User: How can a nanobody grip a helical surface crowded with charged and polar side chains, which water already solvates well? The target is the CRISPR system Cms protein Csm2 from Thermosyntropha.

Target: MAQTAAKSQDLIERARSIVEDMKGNDGKLAITTSQIRKFLAGVNRLENKYRIFKNDYISQHGRKPDKLPAEMEQEIRFLEVKLIYQVGRENNNYKKEKLKQFYNHLAPDIKNIGNNPEKFEEFCRLMEAITAFHKYEGGGE

Starting nanobody: EVQLVESGGGLVQAGGSLRLSCVASGITISGRPMAWYRQPPGNERDWVATIVNDRTYYADSVKGRFTVSRDNAKNTLYLQMNSLEPEDTATYYCWDSNDNIWGQGTLVTVSS

This is the structural model for those sequences.
């Protein structure tokens, strides 16, 4: 649909800009692949949890859920804490600033999800795009 | 103290143009990652454009119509908005990713 396609394109371009913000002075990614993967594993686990819930809900009610499971709202908010922890444990000042910037890009999105399934799905798509561009930028250099 | 102050908003007819300014104090914007967001009335804040180093990125809805730039001598970020449409009606905010600083916003109203 036109709205979904336009929204997906905006999300892709925003992901490009976030990955560009991960680059250091030398034009190379300062945030490591393993750091992104660890955070993304948490996101992927929650996405899988929601998919199971959504399929069960549709089977029972014949429509998509209008709210996330209550425990998921808390788990999603905790993703923010996981990112802050990664910032805090980073000893290299330059990498720490880049992780902080990454957190700053995502924090509003995470905070705004609440119990809204559409916002959660949109956040998951953003994270998928970021991962793809991060791999491309690291793989291309 | 870091502050971002937007200006240049106003009422404009569809098809018109505006240039928004975001004057920074307490930081130097040269080379600093910055973005424009907008919040339509009764809606959530949406990403509009980002400038990082020498690269610019735009939401599809504004690509080709809006241009983000900066003047390092004036420590000012700009958003040139052309071919404005009623759907561009929103409060526009500039944002600094380094320190997570938002401006207070400037209202743009586009009438048909």
């Amino acid at each position: 649909m036109a709205q979904t396609a336009a929204k997906s394109q905006d999300l892709i371009e925003r992901a490009r800009s976030i990955v560009e913000d991960m680059k250091g002075n030398d034009g190379k990614l300062a945030i490591t692949t393993s750091q992104i993967r660890k955070f993304l594993a948490g996101v992927n686990r929650l996405e899988n949890k929601y998919r199971i819930f959504k399929n069960d809900y549709i089977s029972q009610h014949g429509r998509k859920p209008d709210k996330l499971p209550a425990e998921m709202e808390q788990e999603i908010r905790f993703l923010e804490v996981k990112l802050i922890y990664q910032v805090g444990r980073e000893n290299n000042n330059y990498k720490k600033e880049k992780l902080k910037q990454f957190y700053n890009h995502l924090a509003p999105d995470i905070k705004n999800i609440g119990n809204n399934p559409e916002k959660f799905e949109e956040f998951c798509r953003l994270m998928e795009a970021i991962t793809a561009f991060h791999k491309y930028e690291g793989g291309g250099e | 103290e870091v502050q971002l102050v937007e200006s240049g908003g106003g009422l404009v007819q569809a098809g018109g143009s505006l240039r928004l300014s975001c004057v920074a104090s307490g930081i130097t914007i040269s080379g600093r990652p910055m973005a424009w967001y907008r919040q339509p009335p009764g809606n959530e804040r949406d990403w509009v454009a980002t400038i990082v180093n020498d690269r610019t990125y735009y939401a599809d809805s504004v690509k080709g119509r809006f241009t983000v730039s900066r003047d390092n001598a004036k420590n000012t970020l700009y958003l040139q908005m052309n071919s404005l449409e009623p759907e561009d009606t929103a409060t526009y905010y500039c944002w600094d990713s380094n320190d997570n600083i938002w401006g207070q916003g400037t209202l743009v109203t586009v009438s048909s």

Advisor: It has to repay the loss of that water with close packing and well-placed polar bonds. Here the binder's CDR2 lies against target R16, S17, E20 and D21, while CDR3 reaches D21, Q101, N104 and H105. Numbering runs sequentially along each chain and follows no antibody scheme. All structures and changes in binding are predictions, not measurements.

User: What does Y57→W do in the binder's CDR2?

Advisor: Predicted binding is far weaker. The tyrosine rests on target R16, S17 and E20 and hydrogen-bonds to E20, whereas the tryptophan variant cannot be placed reliably. A bulkier ring without the hydroxyl may fit this patch poorly.

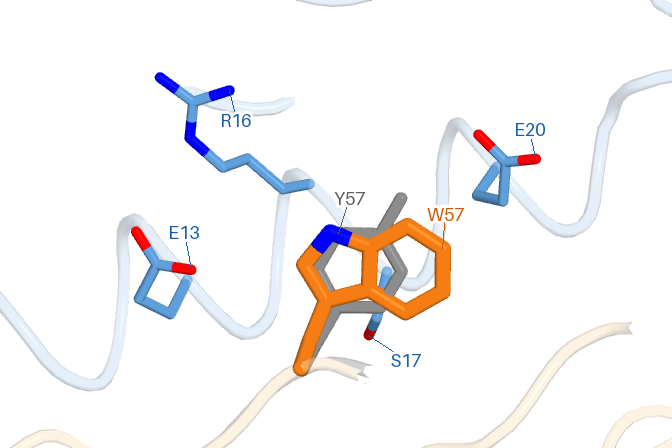
Y57→W overlaid on the earlier pose near target E13, R16, S17 and E20, with the old side chain gray, the new one orange and target residues blue. Dashes in these pictures mark polar contacts in a single prediction; a bond that most other predictions lack is treated as absent in the text.

User: And a small side chain there, Y57→S?

Advisor: It scores far below the baseline, still the starting design, and its pose is uncertain. Serine has a hydroxyl, but presumably lacks the reach and flat surface that tyrosine offers the target helix.

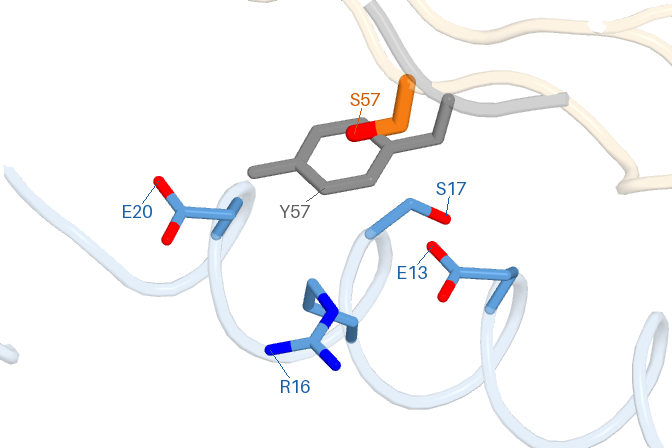
Y57→S beside target E13, R16, S17 and E20.

User: What about N100→A in CDR3?

Advisor: Predicted binding is greatly improved, and this variant becomes the baseline. Alanine touches target N104 as asparagine does, and binder S97 gains packing against target Q101. A smaller side chain may let the loop settle closer.

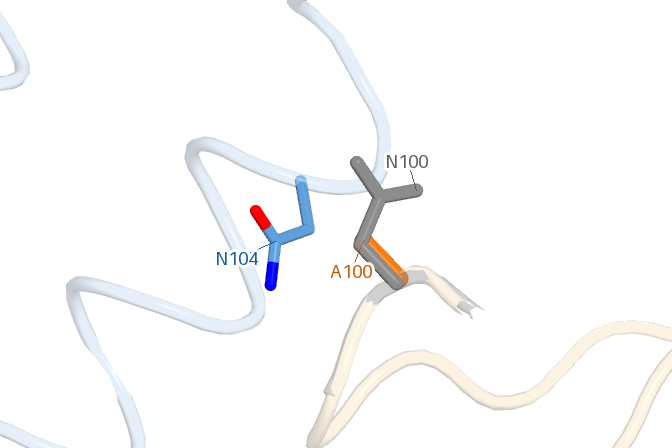
N100→A next to target N104.

User: How does S97→T fare in the same loop?

Advisor: It scores far below the new baseline. Threonine keeps the backbone hydrogen bond to target N104 but loses serine's bond to D21. Binder W95 and W102 gain contact with target P108, while binder A100 leaves N104 and binder D60 leaves Q9. The extra methyl seems to shift the interface unfavorably.

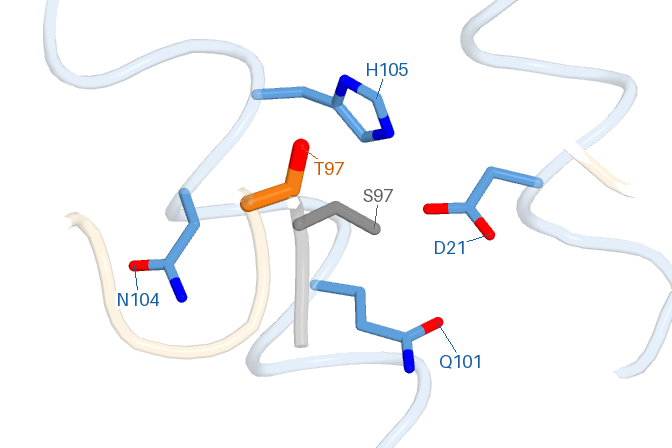
S97→T among target D21, Q101, N104 and H105.

User: What if the new alanine gains a hydroxyl, A100→S?

Advisor: Predicted binding is essentially unchanged, so alanine stays. Both residues lie against target N104, suggesting that small size matters more here than polarity.

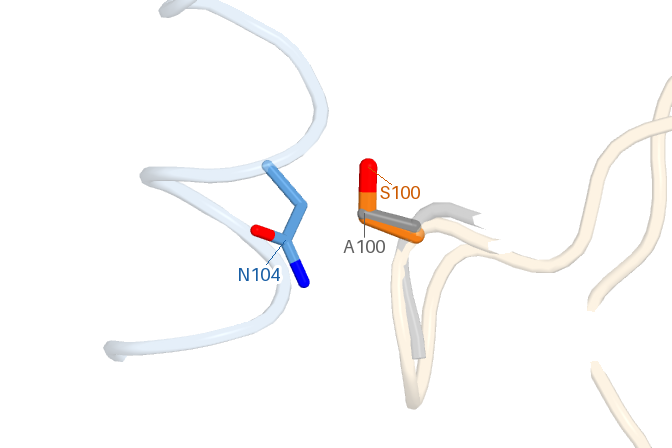
A100→S beside target N104.

User: Back in CDR2, what comes of V52→I?

Advisor: Predicted binding is sharply reduced. Isoleucine still meets target E20 and D21, and binder Y37 gains a hydrogen bond to target R14. However, binder N53, which in the baseline touches E20 and bonds to its side chain and backbone, loses that hold. The added bulk probably displaces this neighbor.

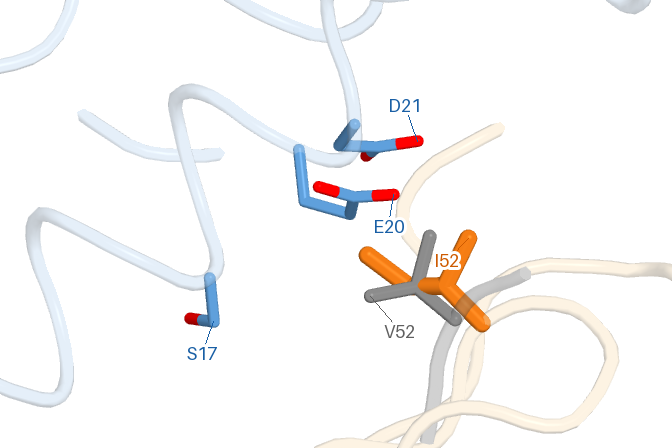
V52→I with target S17, E20 and D21.

User: And R55→Y, further along that loop?

Advisor: This variant scores far below the baseline. Arginine lies against target E20, though close to the like charge of K23, and the tyrosine variant has no dependable pose. A flexible, positive side chain beside E20 may be worth the nearby repulsion.

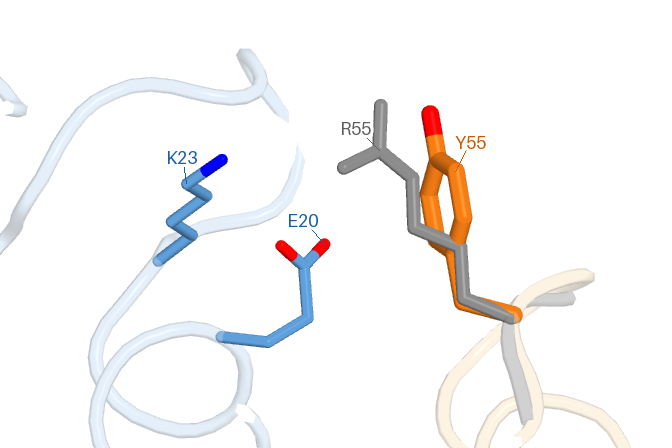
R55→Y overlaid on the earlier pose, with target E20 and K23.

User: What happens with N53→S in CDR2?

Advisor: Predicted binding is much weaker. Asparagine's hydrogen bonds to the side chain and backbone of target E20 disappear, and serine, probably too short, makes no lasting contact. A new backbone bond between binder N98 and target K100 does not appear to compensate.

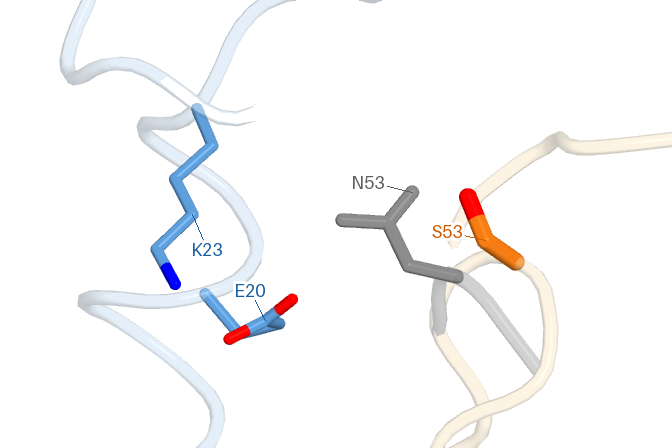
N53→S near target E20 and K23.

User: How about T50→P, at the start of CDR2?

Advisor: It falls far below the baseline. Threonine sits against target S17, but with proline no trustworthy arrangement emerges. Proline removes a backbone NH and restricts the chain, so it may distort the strand supporting the loop.

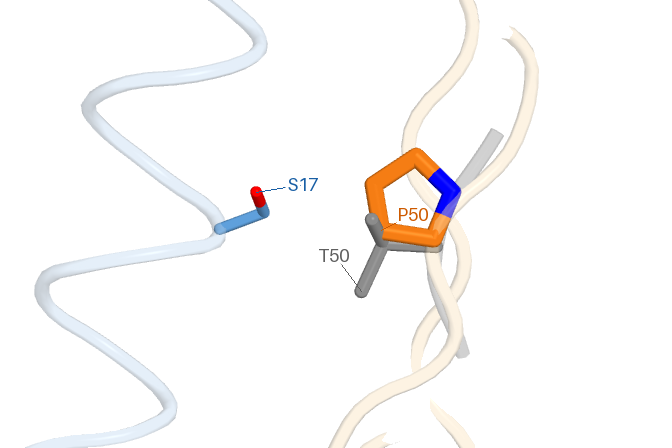
T50→P overlaid on the earlier pose beside target S17.

User: What does Y57→G give?

Advisor: Much weaker predicted binding. The ring covering target R16, S17 and E20 is gone, and the binder's placement becomes uncertain. Lost packing is a likely cause, perhaps compounded by glycine's flexibility.

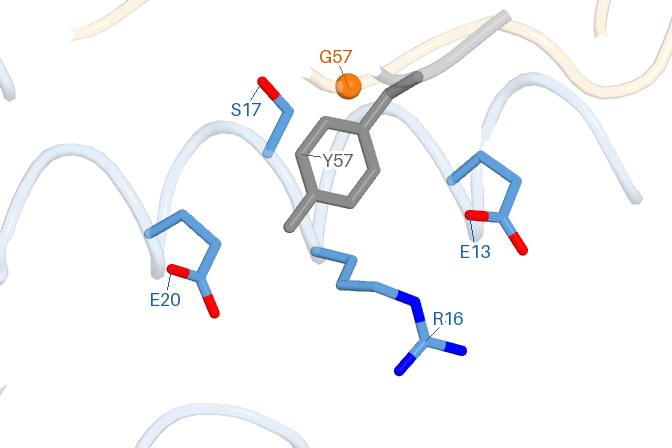
Y57→G facing target E13, R16, S17 and E20.

User: And glycine elsewhere in CDR2, D54→G?

Advisor: Predicted binding is stronger, and the substitution joins N100→A in the baseline. Neither residue holds a contact with the target, but binder R55 no longer sits close to target K23. Glycine may let the turn relax and ease that repulsion, although this is an indirect inference.

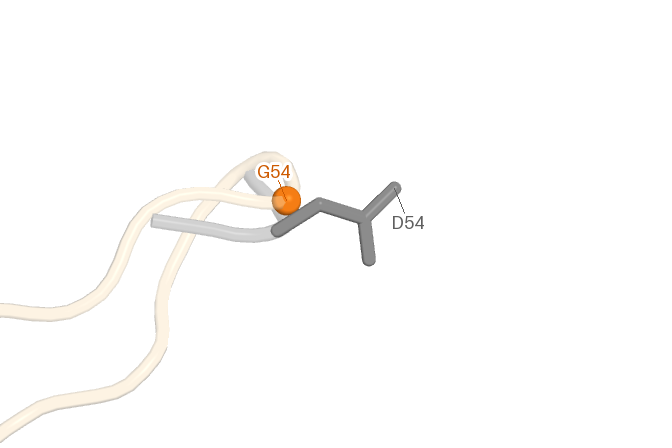
D54→G, with no target residue close enough to be drawn.

User: What is the effect of V52→T?

Advisor: It scores below this baseline. Threonine preserves the packing against target E20 and D21 and adds a hydrogen bond to D21, while binder S97 loses touch with target Q101. Since threonine is about valine's size, the new bond may simply fail to repay stripping water from its hydroxyl.

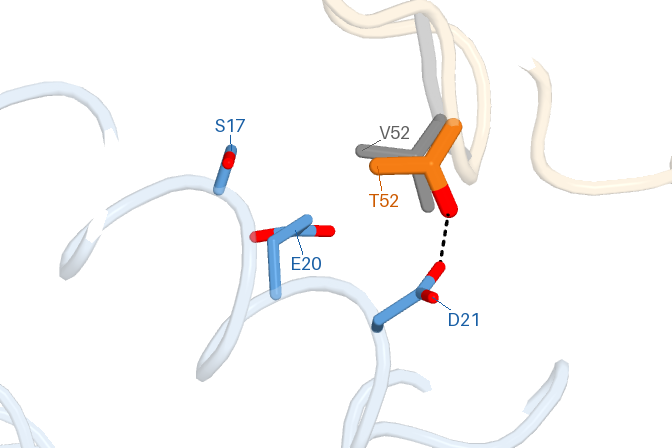
V52→T alongside target S17, E20 and D21.

User: In CDR3, how does S97→N compare?

Advisor: Predicted binding is reduced. Asparagine makes new hydrogen bonds to target H105 and the backbone of Q101, but gives up the one to D21. Binder W95 also comes away from target N104 and H105, and binder Y57 loses its bond to E20. Accommodating the longer side chain apparently costs more than the new bonds return.

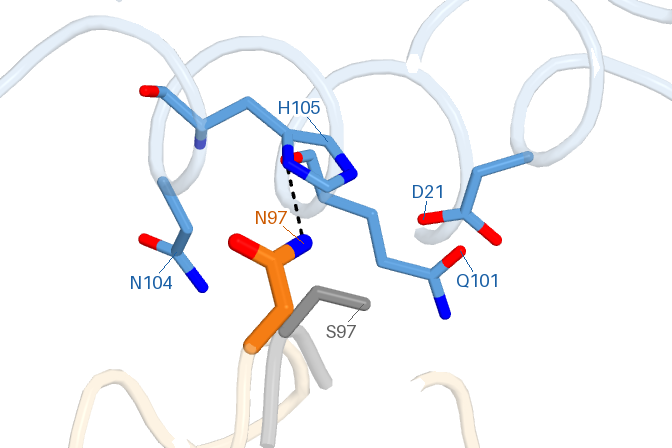
S97→N amid target D21, Q101, N104 and H105.

User: And next door, N98→H?

Advisor: It scores about level with the baseline, which keeps asparagine. Packing and a hydrogen bond with target Q101 give way to a bond with target E97, while binder S97 picks up a bond to Q101. The exchange looks roughly even.

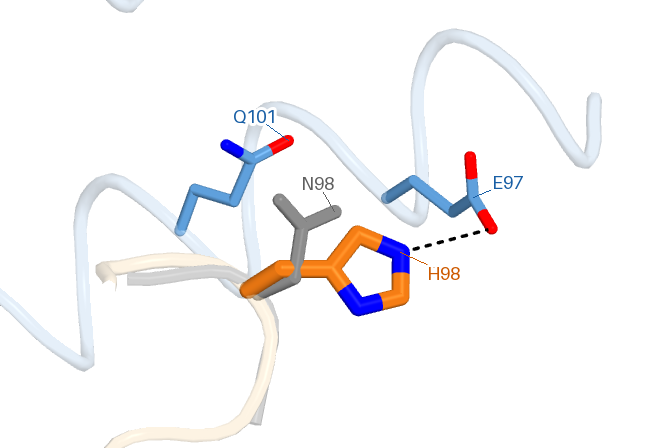
N98→H near target E97 and Q101.

User: What about an aromatic substitution in CDR2, V52→F?

Advisor: Predicted binding is greatly reduced. Valine fits against target E20 and D21, whereas the phenylalanine variant yields no reliable pose. The ring is plausibly too large for that space.

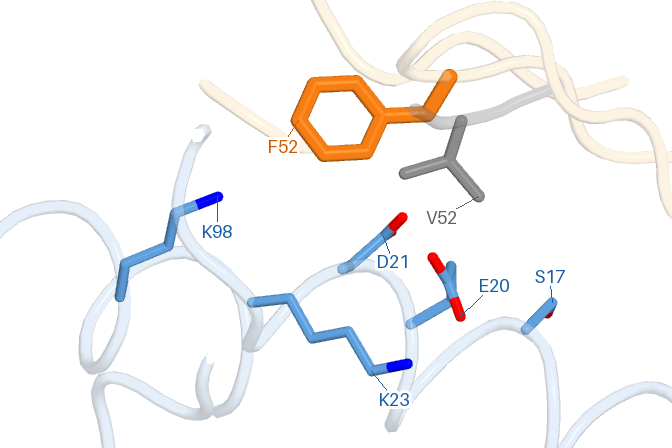
V52→F with target S17, E20, D21, K23 and K98.

User: How does Y57→R turn out?

Advisor: It scores far below the baseline. Arginine still touches target R16 and S17, but loses tyrosine's packing and hydrogen bond with E20. It also brings a positive charge close to R16, which probably adds repulsion.

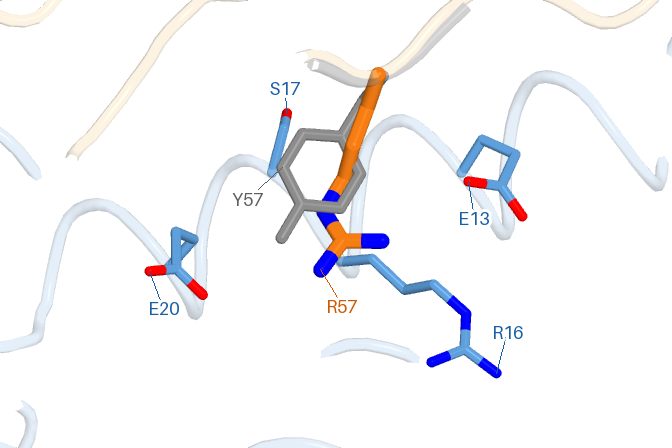
Y57→R against target E13, R16, S17 and E20.

User: Which design comes out best overall?

Advisor: The one carrying D54→G + N100→A, whose predicted binding is far stronger than the starting design's and whose interface is modelled with confidence.

Final nanobody: EVQLVESGGGLVQAGGSLRLSCVASGITISGRPMAWYRQPPGNERDWVATIVNGRTYYADSVKGRFTVSRDNAKNTLYLQMNSLEPEDTATYYCWDSNDAIWGQGTLVTVSS

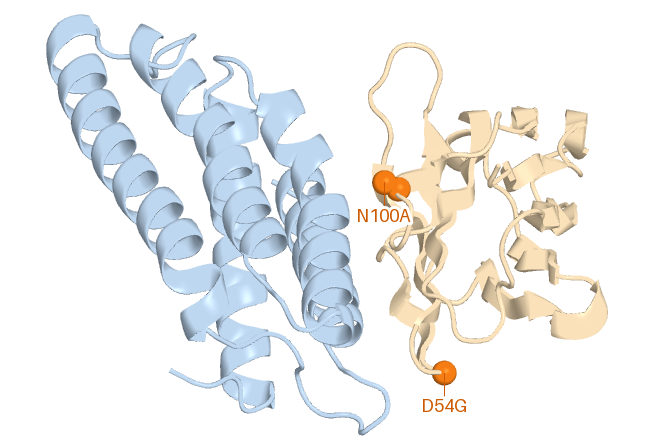
The whole final complex, with the target pale blue, the binder pale orange and the substitutions D54→G + N100→A as orange spheres.

User: So what does this target want from a binder?

Advisor: The predictions favor a CDR2 fitted closely around target E20. That means tyrosine at binder position 57 for packing and a hydrogen bond, asparagine at 53 for side-chain and backbone bonds, arginine at 55 for a salt bridge, and compact, nonpolar valine at 52. Threonine at 50 covers target S17, and glycine is preferred to aspartate at 54.

In CDR3 they favor serine at 97, linking target D21 and N104, and a small residue at 100, either alanine or serine. Position 98 accepts asparagine or histidine. Binder W47 and W95 supply further packing, and binder E44 pairs with target K119, though no variant tests them.

The predictions argue against replacing the binder's Y57, shortening N53, putting tyrosine at 55 or proline at 50, and enlarging 52 or 97. They also caution against chasing extra hydrogen bonds: even on this polar surface, variants that gain one while disturbing existing contacts can score lower.